Engineer: The binder covers a patch of helices and adjoining loops where greasy side chains lie among charged ones. The target is a Streptomyces carrier domain-containing protein, possibly just one domain of it, and the binder is a nanobody.

Target: MNETEAAIRSIVVNDLFCEIPESEIGVDDGLRDVLALDSLGFLELRVACEQKFGVEISEADFTPEHFASIRSVAELIHRLRRSRLETA

Starting nanobody: DVQLVESGGGLVQPGGSLRLSCAASGFTLSTYIMSWFRQAPGKEREFIGAIVWRRDKTYYAVSEKGRFTISRDNSKNTLYLQMNSLRPEDTAVYYCAALPYSRDDDDPFMWRYWGQGTLVTVSS

The predicted pose of the binder on its target:
């Protein structure tokens, strides 16, 4: 688990109030079907990630595929951070 | 029946301010997330920010530079967008939208209800 994935897991547990113990959360667990995020949870995750990692998540980036798991969100964030640094 | 009606759009000069309203009817806002979006001609719809009504907590897109403020009035079931220091690139149709709290609902990545929009034009 890399630092980005660990930070996202912490957001899910501490800010989104996931009931699954943090130590039992895998990075490939489904955010919707295993970690039980609802519509509010996905909105909060989107915004928390933008703030935490300094990225812009466009409407085109906010998709079920990108937000399927902690790993997929982390991969999106890495791509967005690289894009932002290259254009800043 | 959920109904959202935006108002307050119009022509404003650069540097000016404008407050948009979104009147909601047909539901109790405490079960919804309310948001503002905008769409400029030829561009994709852009998220501005949201308010979680029950928590009275606001969220803003990182792209906002602190010029816009979302607020609400519970007694009027109304959402507001205060826009300051307006620039020509803020010209767009502004929409409010609502998303219910539910894991059994529609796609959580698509807002369920939309207003018809109000046009804001920032021009000399």
């Amino acid at each position: 688990m890399n630092e980005t994935e660990a930070a996202i897991r912490s957001i899910v547990v501490n800010d989104l109030f996931c009931e699954i113990p943090e130590s039992e959360i895998g990075v490939d667990d489904g955010l919707r079907d295993v970690l039980a995020l609802d519509s509010l949870g996905f909105l909060e995750l989107r915004v928390a990630c933008e703030q935490k990692f300094g990225v812009e998540i466009s409407e085109a980036d906010f998709t079920p595929e990108h937000f399927a798991s902690i790993r997929s969100v982390a991969e999106l964030i890495h791509r967005l951070r690289r894009s932002r640094l290259e254009t800043a | 029946d959920v109904q959202l009606v935006e108002s307050g759009g119009g022509l404003v000069q650069p540097g000016g301010s404008l407050r948009l309203s979104c009147a909601a009817s047909g539901f109790t806002l405490s079960t919804y997330i309310m948001s503002w979006f905008r769409q400029a001609p030829g561009k994709e719809r852009e998220f501005i920010g949201a308010i979680v009504w029950r928590r009275d907590k606001t969220y803003y897109a990182v792209s906002e530079k602190g010029r816009f403020t979302i607020s609400r009035d519970n007694s009027k079931n109304t959402l507001y967008l205060q826009m300051n220091s307006l620039r020509p690139e803020d010209t767009a149709v502004y929409y409010c939208a609502a998303l219910p709290y539910s894991r059994d609902d529609d796609d959580p990545f698509m807002w369920r209800y939309w207003g018809q929009g109000t046009l804001v034009t920032v021009s000399s």

How do they meet?

Analyst: The structures and outcomes are all computed, and none has been tested at the bench. Numbering runs sequentially along each chain, without an antibody scheme. The nanobody's CDR loops and part of its framework cover the target helix bearing S39, L40, F42 and L43, while CDR3 also reaches target F62, T63, P64 and F67. Each mutant is compared with the baseline, the best design so far.

Engineer: What does Y59F do in CDR2?

Analyst: It ties with the baseline in silico, so tyrosine stays. Y59 hydrogen-bonds to target E44 and rests against it and V47. Phenylalanine lacks the hydroxyl and trades target E44 for L40 and L43, perhaps an even exchange. Binder R103 also leaves target D38.

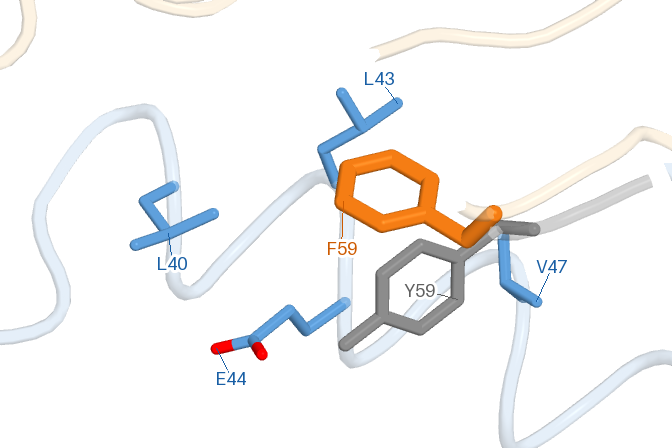
Y59F, with the old side chain gray, the new one orange, and target L40, L43, E44 and V47 blue. These views use one predicted model apiece and draw its polar contacts as dashes; the text goes by what most predictions agree on, which may be fewer bonds.

Engineer: And P108L, in CDR3?

Analyst: This mutant outperforms in silico and becomes the baseline. Proline touches target S39 and F42, while leucine also reaches R32 and D38. The backbones of binder P100 and S102 gain hydrogen bonds to target S39. A longer side chain, free of proline's ring constraint, may help the loop settle.

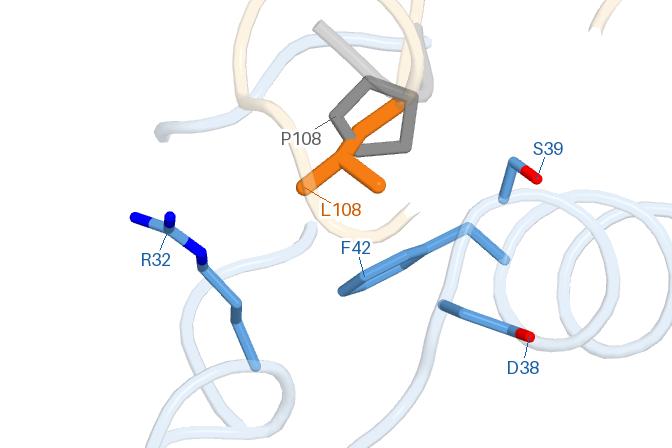
P108L beside target R32, D38, S39 and F42.

Engineer: What about W111F in the same loop?

Analyst: It outperforms the baseline in silico and is carried forward. Tryptophan leans on target L43, whereas phenylalanine has no lasting target contact, so the contacts don't explain the gain.

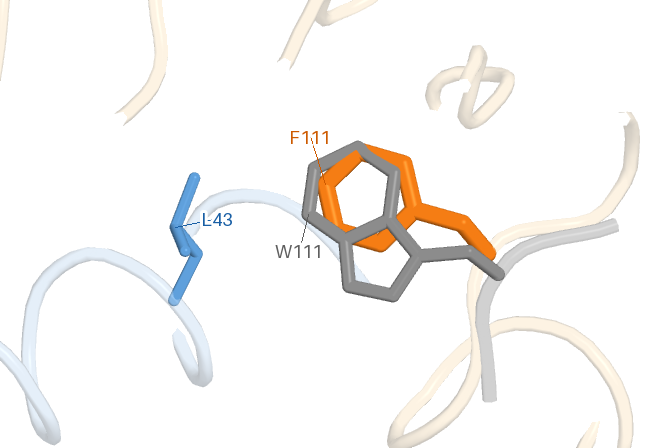
W111F with target L43.

Engineer: How does Y59F fare on this baseline?

Analyst: Here it underperforms badly in silico and is dropped. Phenylalanine touches target L40, E44 and V47, but loses the hydrogen bond to E44 and this time gains no L43 contact. The hydroxyl's value seems to depend on the surrounding design.

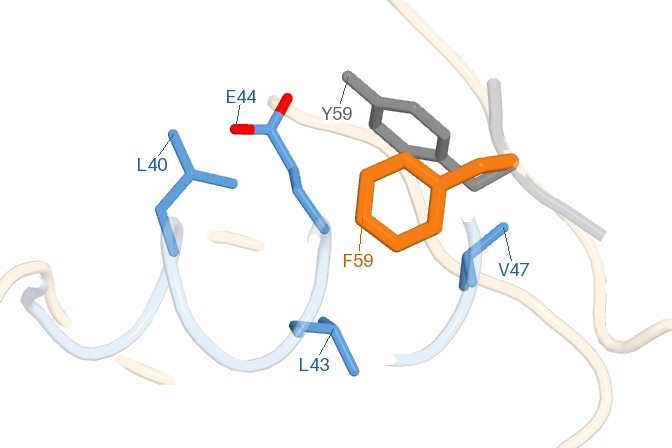
Y59F among target L40, L43, E44 and V47.

Engineer: What comes of R103H+D107N in CDR3?

Analyst: The pair underperforms in silico and is set aside. R103 lies against target D38, close to the like charge of target R32. Histidine relieves that and hydrogen-bonds with target R32 and L37, while position 107 only grazes target S39 either way. Binder D105 gains contact with target R32, but binder S63 and L108 lose target E56 and S39, respectively. This mutant alone can't assign blame.

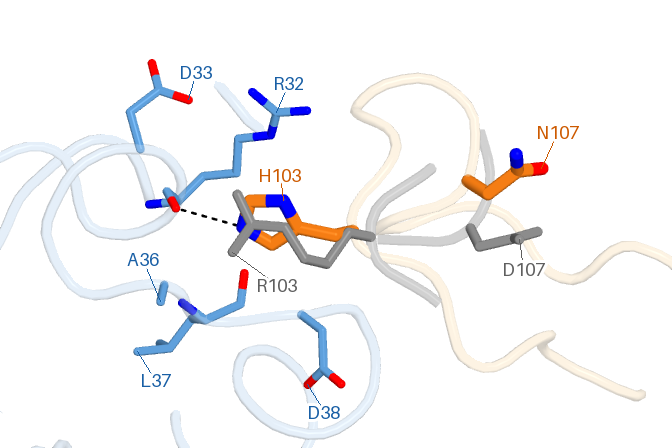
R103H+D107N near target R32, D33, A36, L37 and D38.

Engineer: And D107N alone?

Analyst: It also underperforms in silico, so aspartate stays. Both side chains merely brush target S39. Binder R103 moves away from target R32, and binder S63 again loses target E56. The negative charge may help organize CDR3, though the direct contacts say little.

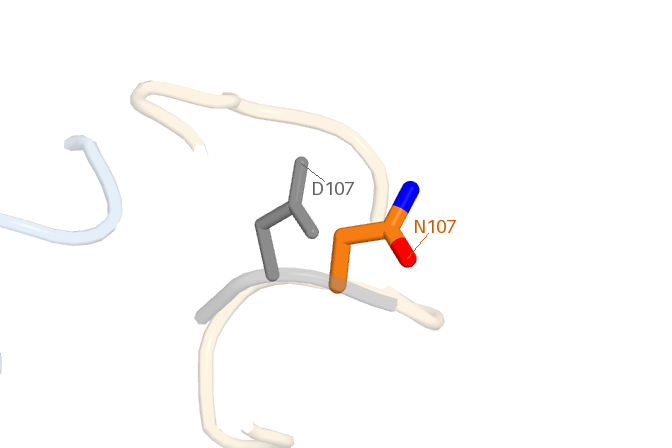
D107N, with no target residue close enough to draw.

Engineer: And R103H alone?

Analyst: The result is level in silico, and arginine is retained. Histidine again hydrogen-bonds with target R32 and L37 and keeps D38, with no net benefit. That points to D107N as the liability in the pair.

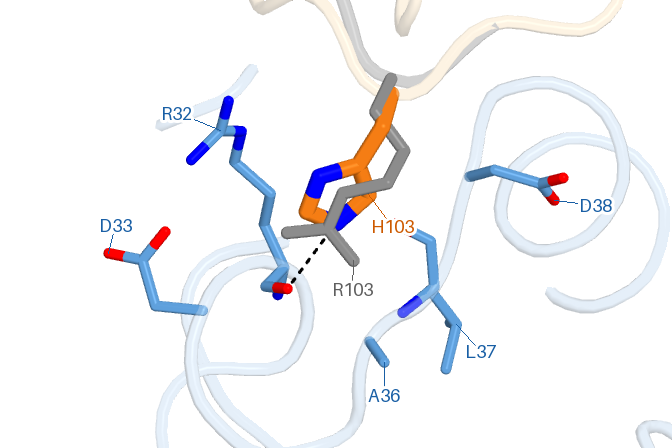
R103H near target R32, D33, A36, L37 and D38.

Engineer: What happens with T31D in CDR1?

Analyst: The mutant underperforms in silico and isn't kept. Neither residue steadily touches the target. Binder R55 loses target L40 and binder R103 leaves target R32, but the cause of the decline is unclear.

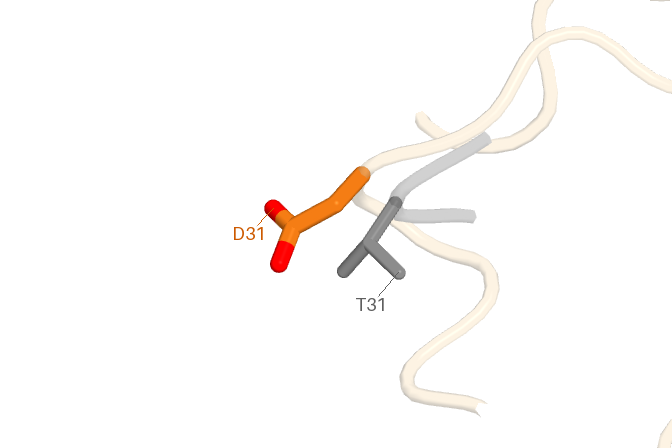
T31D, with no target residue within drawing range.

Engineer: How about V52A in CDR2?

Analyst: It matches the baseline in silico, so valine remains. Alanine still reaches target L40, while binder I33, F47 and A50 pick up target S39, V47 and L43, respectively. Those neighbors may make up for the smaller side chain.

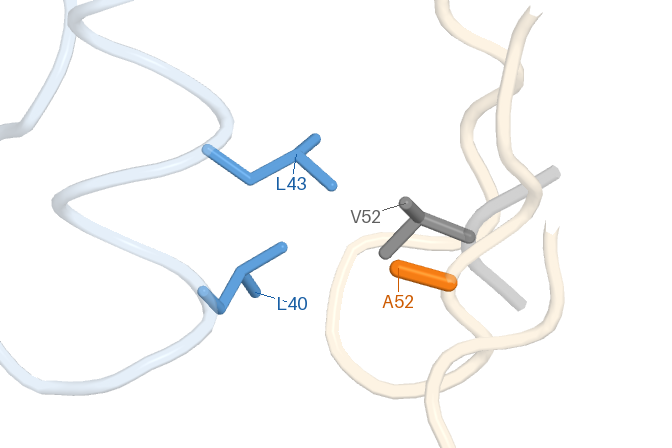
V52A beside target L40 and L43.

Engineer: What does F109I do in CDR3?

Analyst: It underperforms by a wide margin in silico, and phenylalanine stays. The ring nestles among target F42, F62, T63, P64 and F67. Isoleucine misses F67, and binder L108 loses target S39. A branched aliphatic group probably fills this aromatic pocket less well.

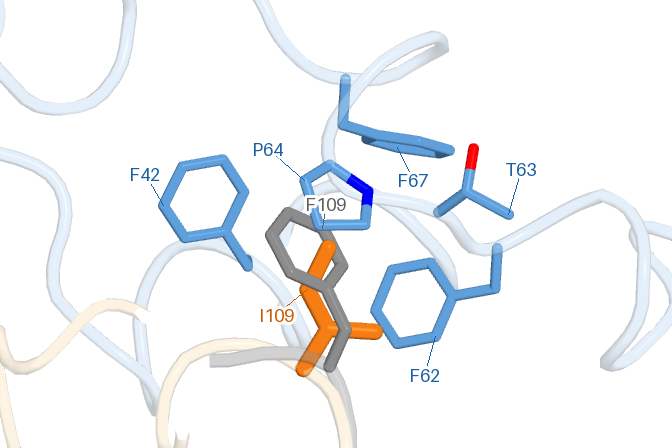
F109I among target F42, F62, T63, P64 and F67.

Engineer: And L99K+Y101I, both in CDR3?

Analyst: Together they outperform in silico, giving a new baseline. Position 99 still touches target S39, and position 101 target L40. Binder I33 and A50 gain contact with target L43, while binder R55 loses target L40 and its salt bridge to E44. Closer packing around L43 may outweigh those losses, but neither edit can be credited separately.

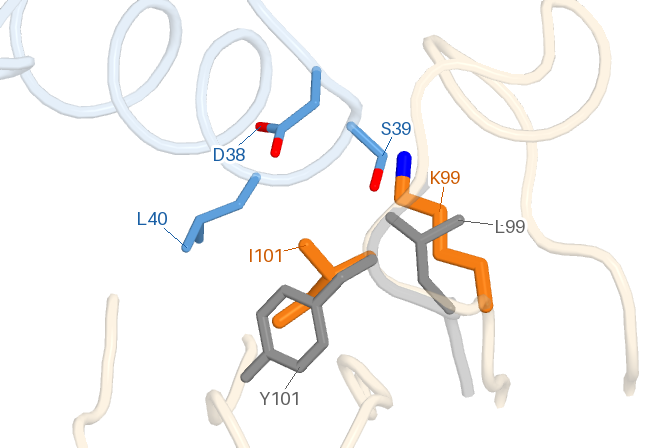
L99K+Y101I with target D38, S39 and L40.

Engineer: How does F109N compare?

Analyst: In silico it underperforms heavily and is discarded. Asparagine hydrogen-bonds to the backbone of target F62 but gives up F42 and F67. A polar bond apparently can't replace the ring's hydrophobic packing.

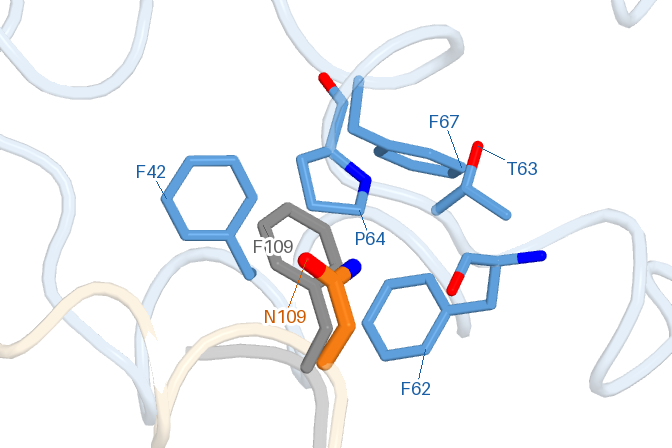
F109N with target F42, F62, T63, P64 and F67.

Engineer: What about R55G in CDR2?

Analyst: It makes no appreciable difference in silico, and the baseline stands. By now arginine only skims target L40, so there is probably little to lose. Glycine makes no stable contact, and binder Y59 picks up target L40.

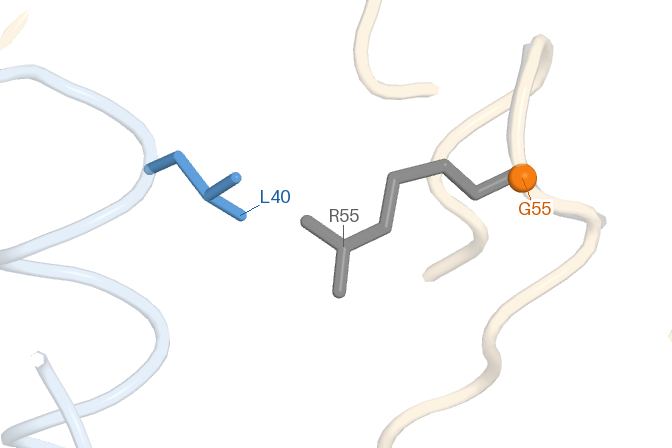
R55G near target L40.

Engineer: And L108P, restoring the starting residue?

Analyst: That underperforms sharply in silico, so leucine is kept. Proline holds on to target R32 and F42 but loses D38 and S39. Both directions of this swap favor leucine, plausibly for its broader reach across the start of the helix.

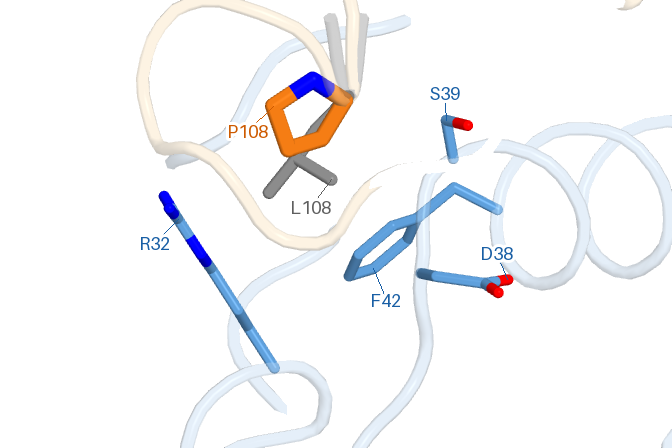
L108P beside target R32, D38, S39 and F42.

Engineer: What is the effect of S102Y in CDR3?

Analyst: The mutant greatly underperforms in silico, leaving serine in place. The backbone hydrogen bonds to target S39 survive and binder D105 gains contact with target R32, but binder I101 loses target L40. The bulky ring may push the neighboring part of the loop out of position.

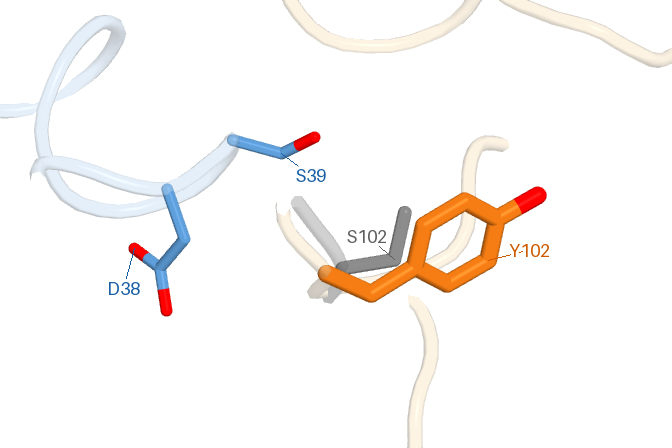
S102Y next to target D38 and S39.

Engineer: How does F109D do?

Analyst: It underperforms severely in silico and is rejected. Where phenylalanine spans the pocket, aspartate scarcely reaches target F62. A short, charged side chain is likely a poor partner for these oily surfaces.

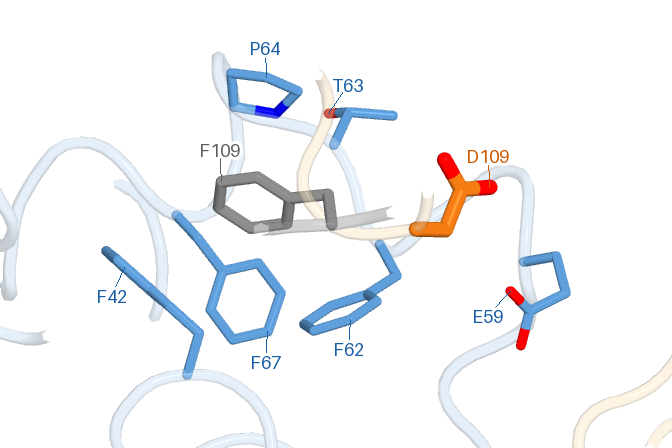
F109D with target F42, E59, F62, T63, P64 and F67.

Engineer: And I101L in CDR3?

Analyst: It comes out even in silico, so isoleucine stays. Both isomers rest on target L40, suggesting that either shape serves. Binder K99 loses target S39, while binder I33 gains it and binder Y59 gains target L40.

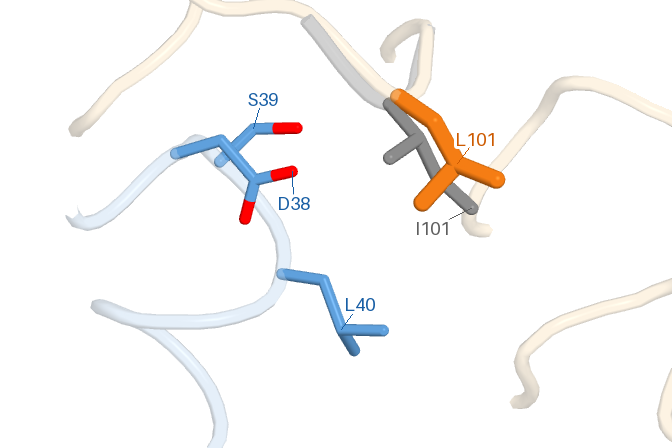
I101L beside target D38, S39 and L40.

Engineer: What about D105W+D107T in that loop?

Analyst: The pair is on par with the baseline in silico and isn't adopted. D105's salt bridge to target R32 gives way to a glancing tryptophan contact with target P64, and position 107 still just brushes target S39. The bridge may be dispensable, or the edits may offset each other.

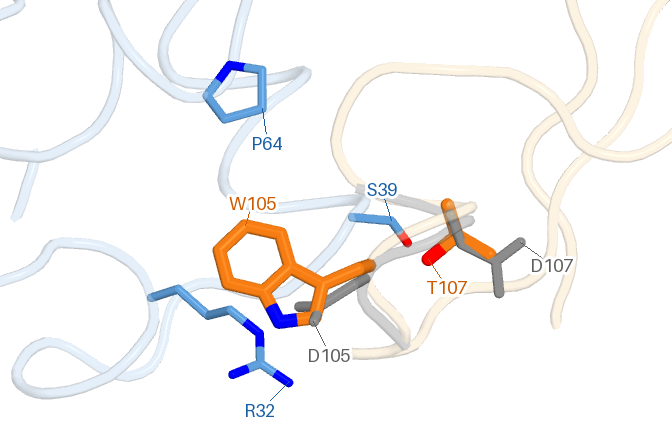
D105W+D107T with target R32, S39 and P64.

Engineer: Which design is best overall?

Analyst: The one carrying L99K+Y101I+P108L+W111F. It far outperforms the starting nanobody in silico, and its interface is predicted with confidence.

Final nanobody: DVQLVESGGGLVQPGGSLRLSCAASGFTLSTYIMSWFRQAPGKEREFIGAIVWRRDKTYYAVSEKGRFTISRDNSKNTLYLQMNSLRPEDTAVYYCAAKPISRDDDDLFMFRYWGQGTLVTVSS

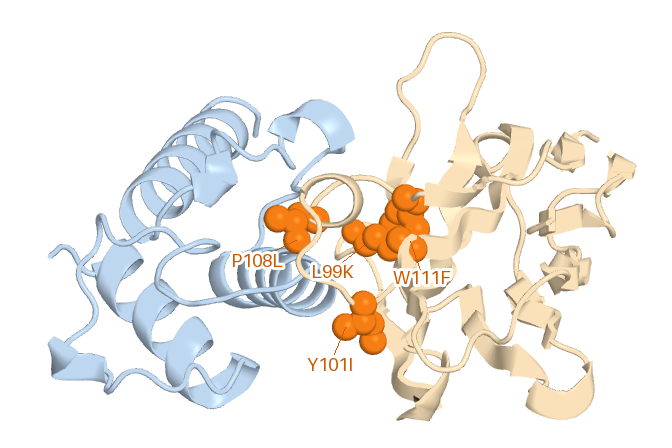
The final complex, with the target pale blue, the binder pale orange and side chains that differ from the start as orange spheres.

Engineer: So what does this target want from a binder?

Analyst: The predictions favor a CDR3 with phenylalanine at 109, in the pocket formed by target F42, F62, T63, P64 and F67, and leucine at 108, spanning target R32, D38, S39 and F42. They favor small serine at 102, whose backbone joins that of binder P100 in hydrogen-bonding to target S39. Lysine at 99 is favored together with an aliphatic residue at 101 against target L40, and phenylalanine is preferred to tryptophan at 111.

Outside CDR3, tyrosine at 59 is the safer choice for its hydrogen bond to target E44. Binder I33, F47 and A50 cover target L43 in the model, though no edit tests them. Positions 52, 55 and 103 tolerate the replacements tried.

The predictions argue against isoleucine, asparagine or aspartate at 109, proline at 108 and tyrosine at 102. They also disfavor T31D and D107N, although those positions make little or no contact. Extra hydrogen bonds alone don't ensure better predicted binding, least of all when they come at the cost of packing in the aromatic pocket.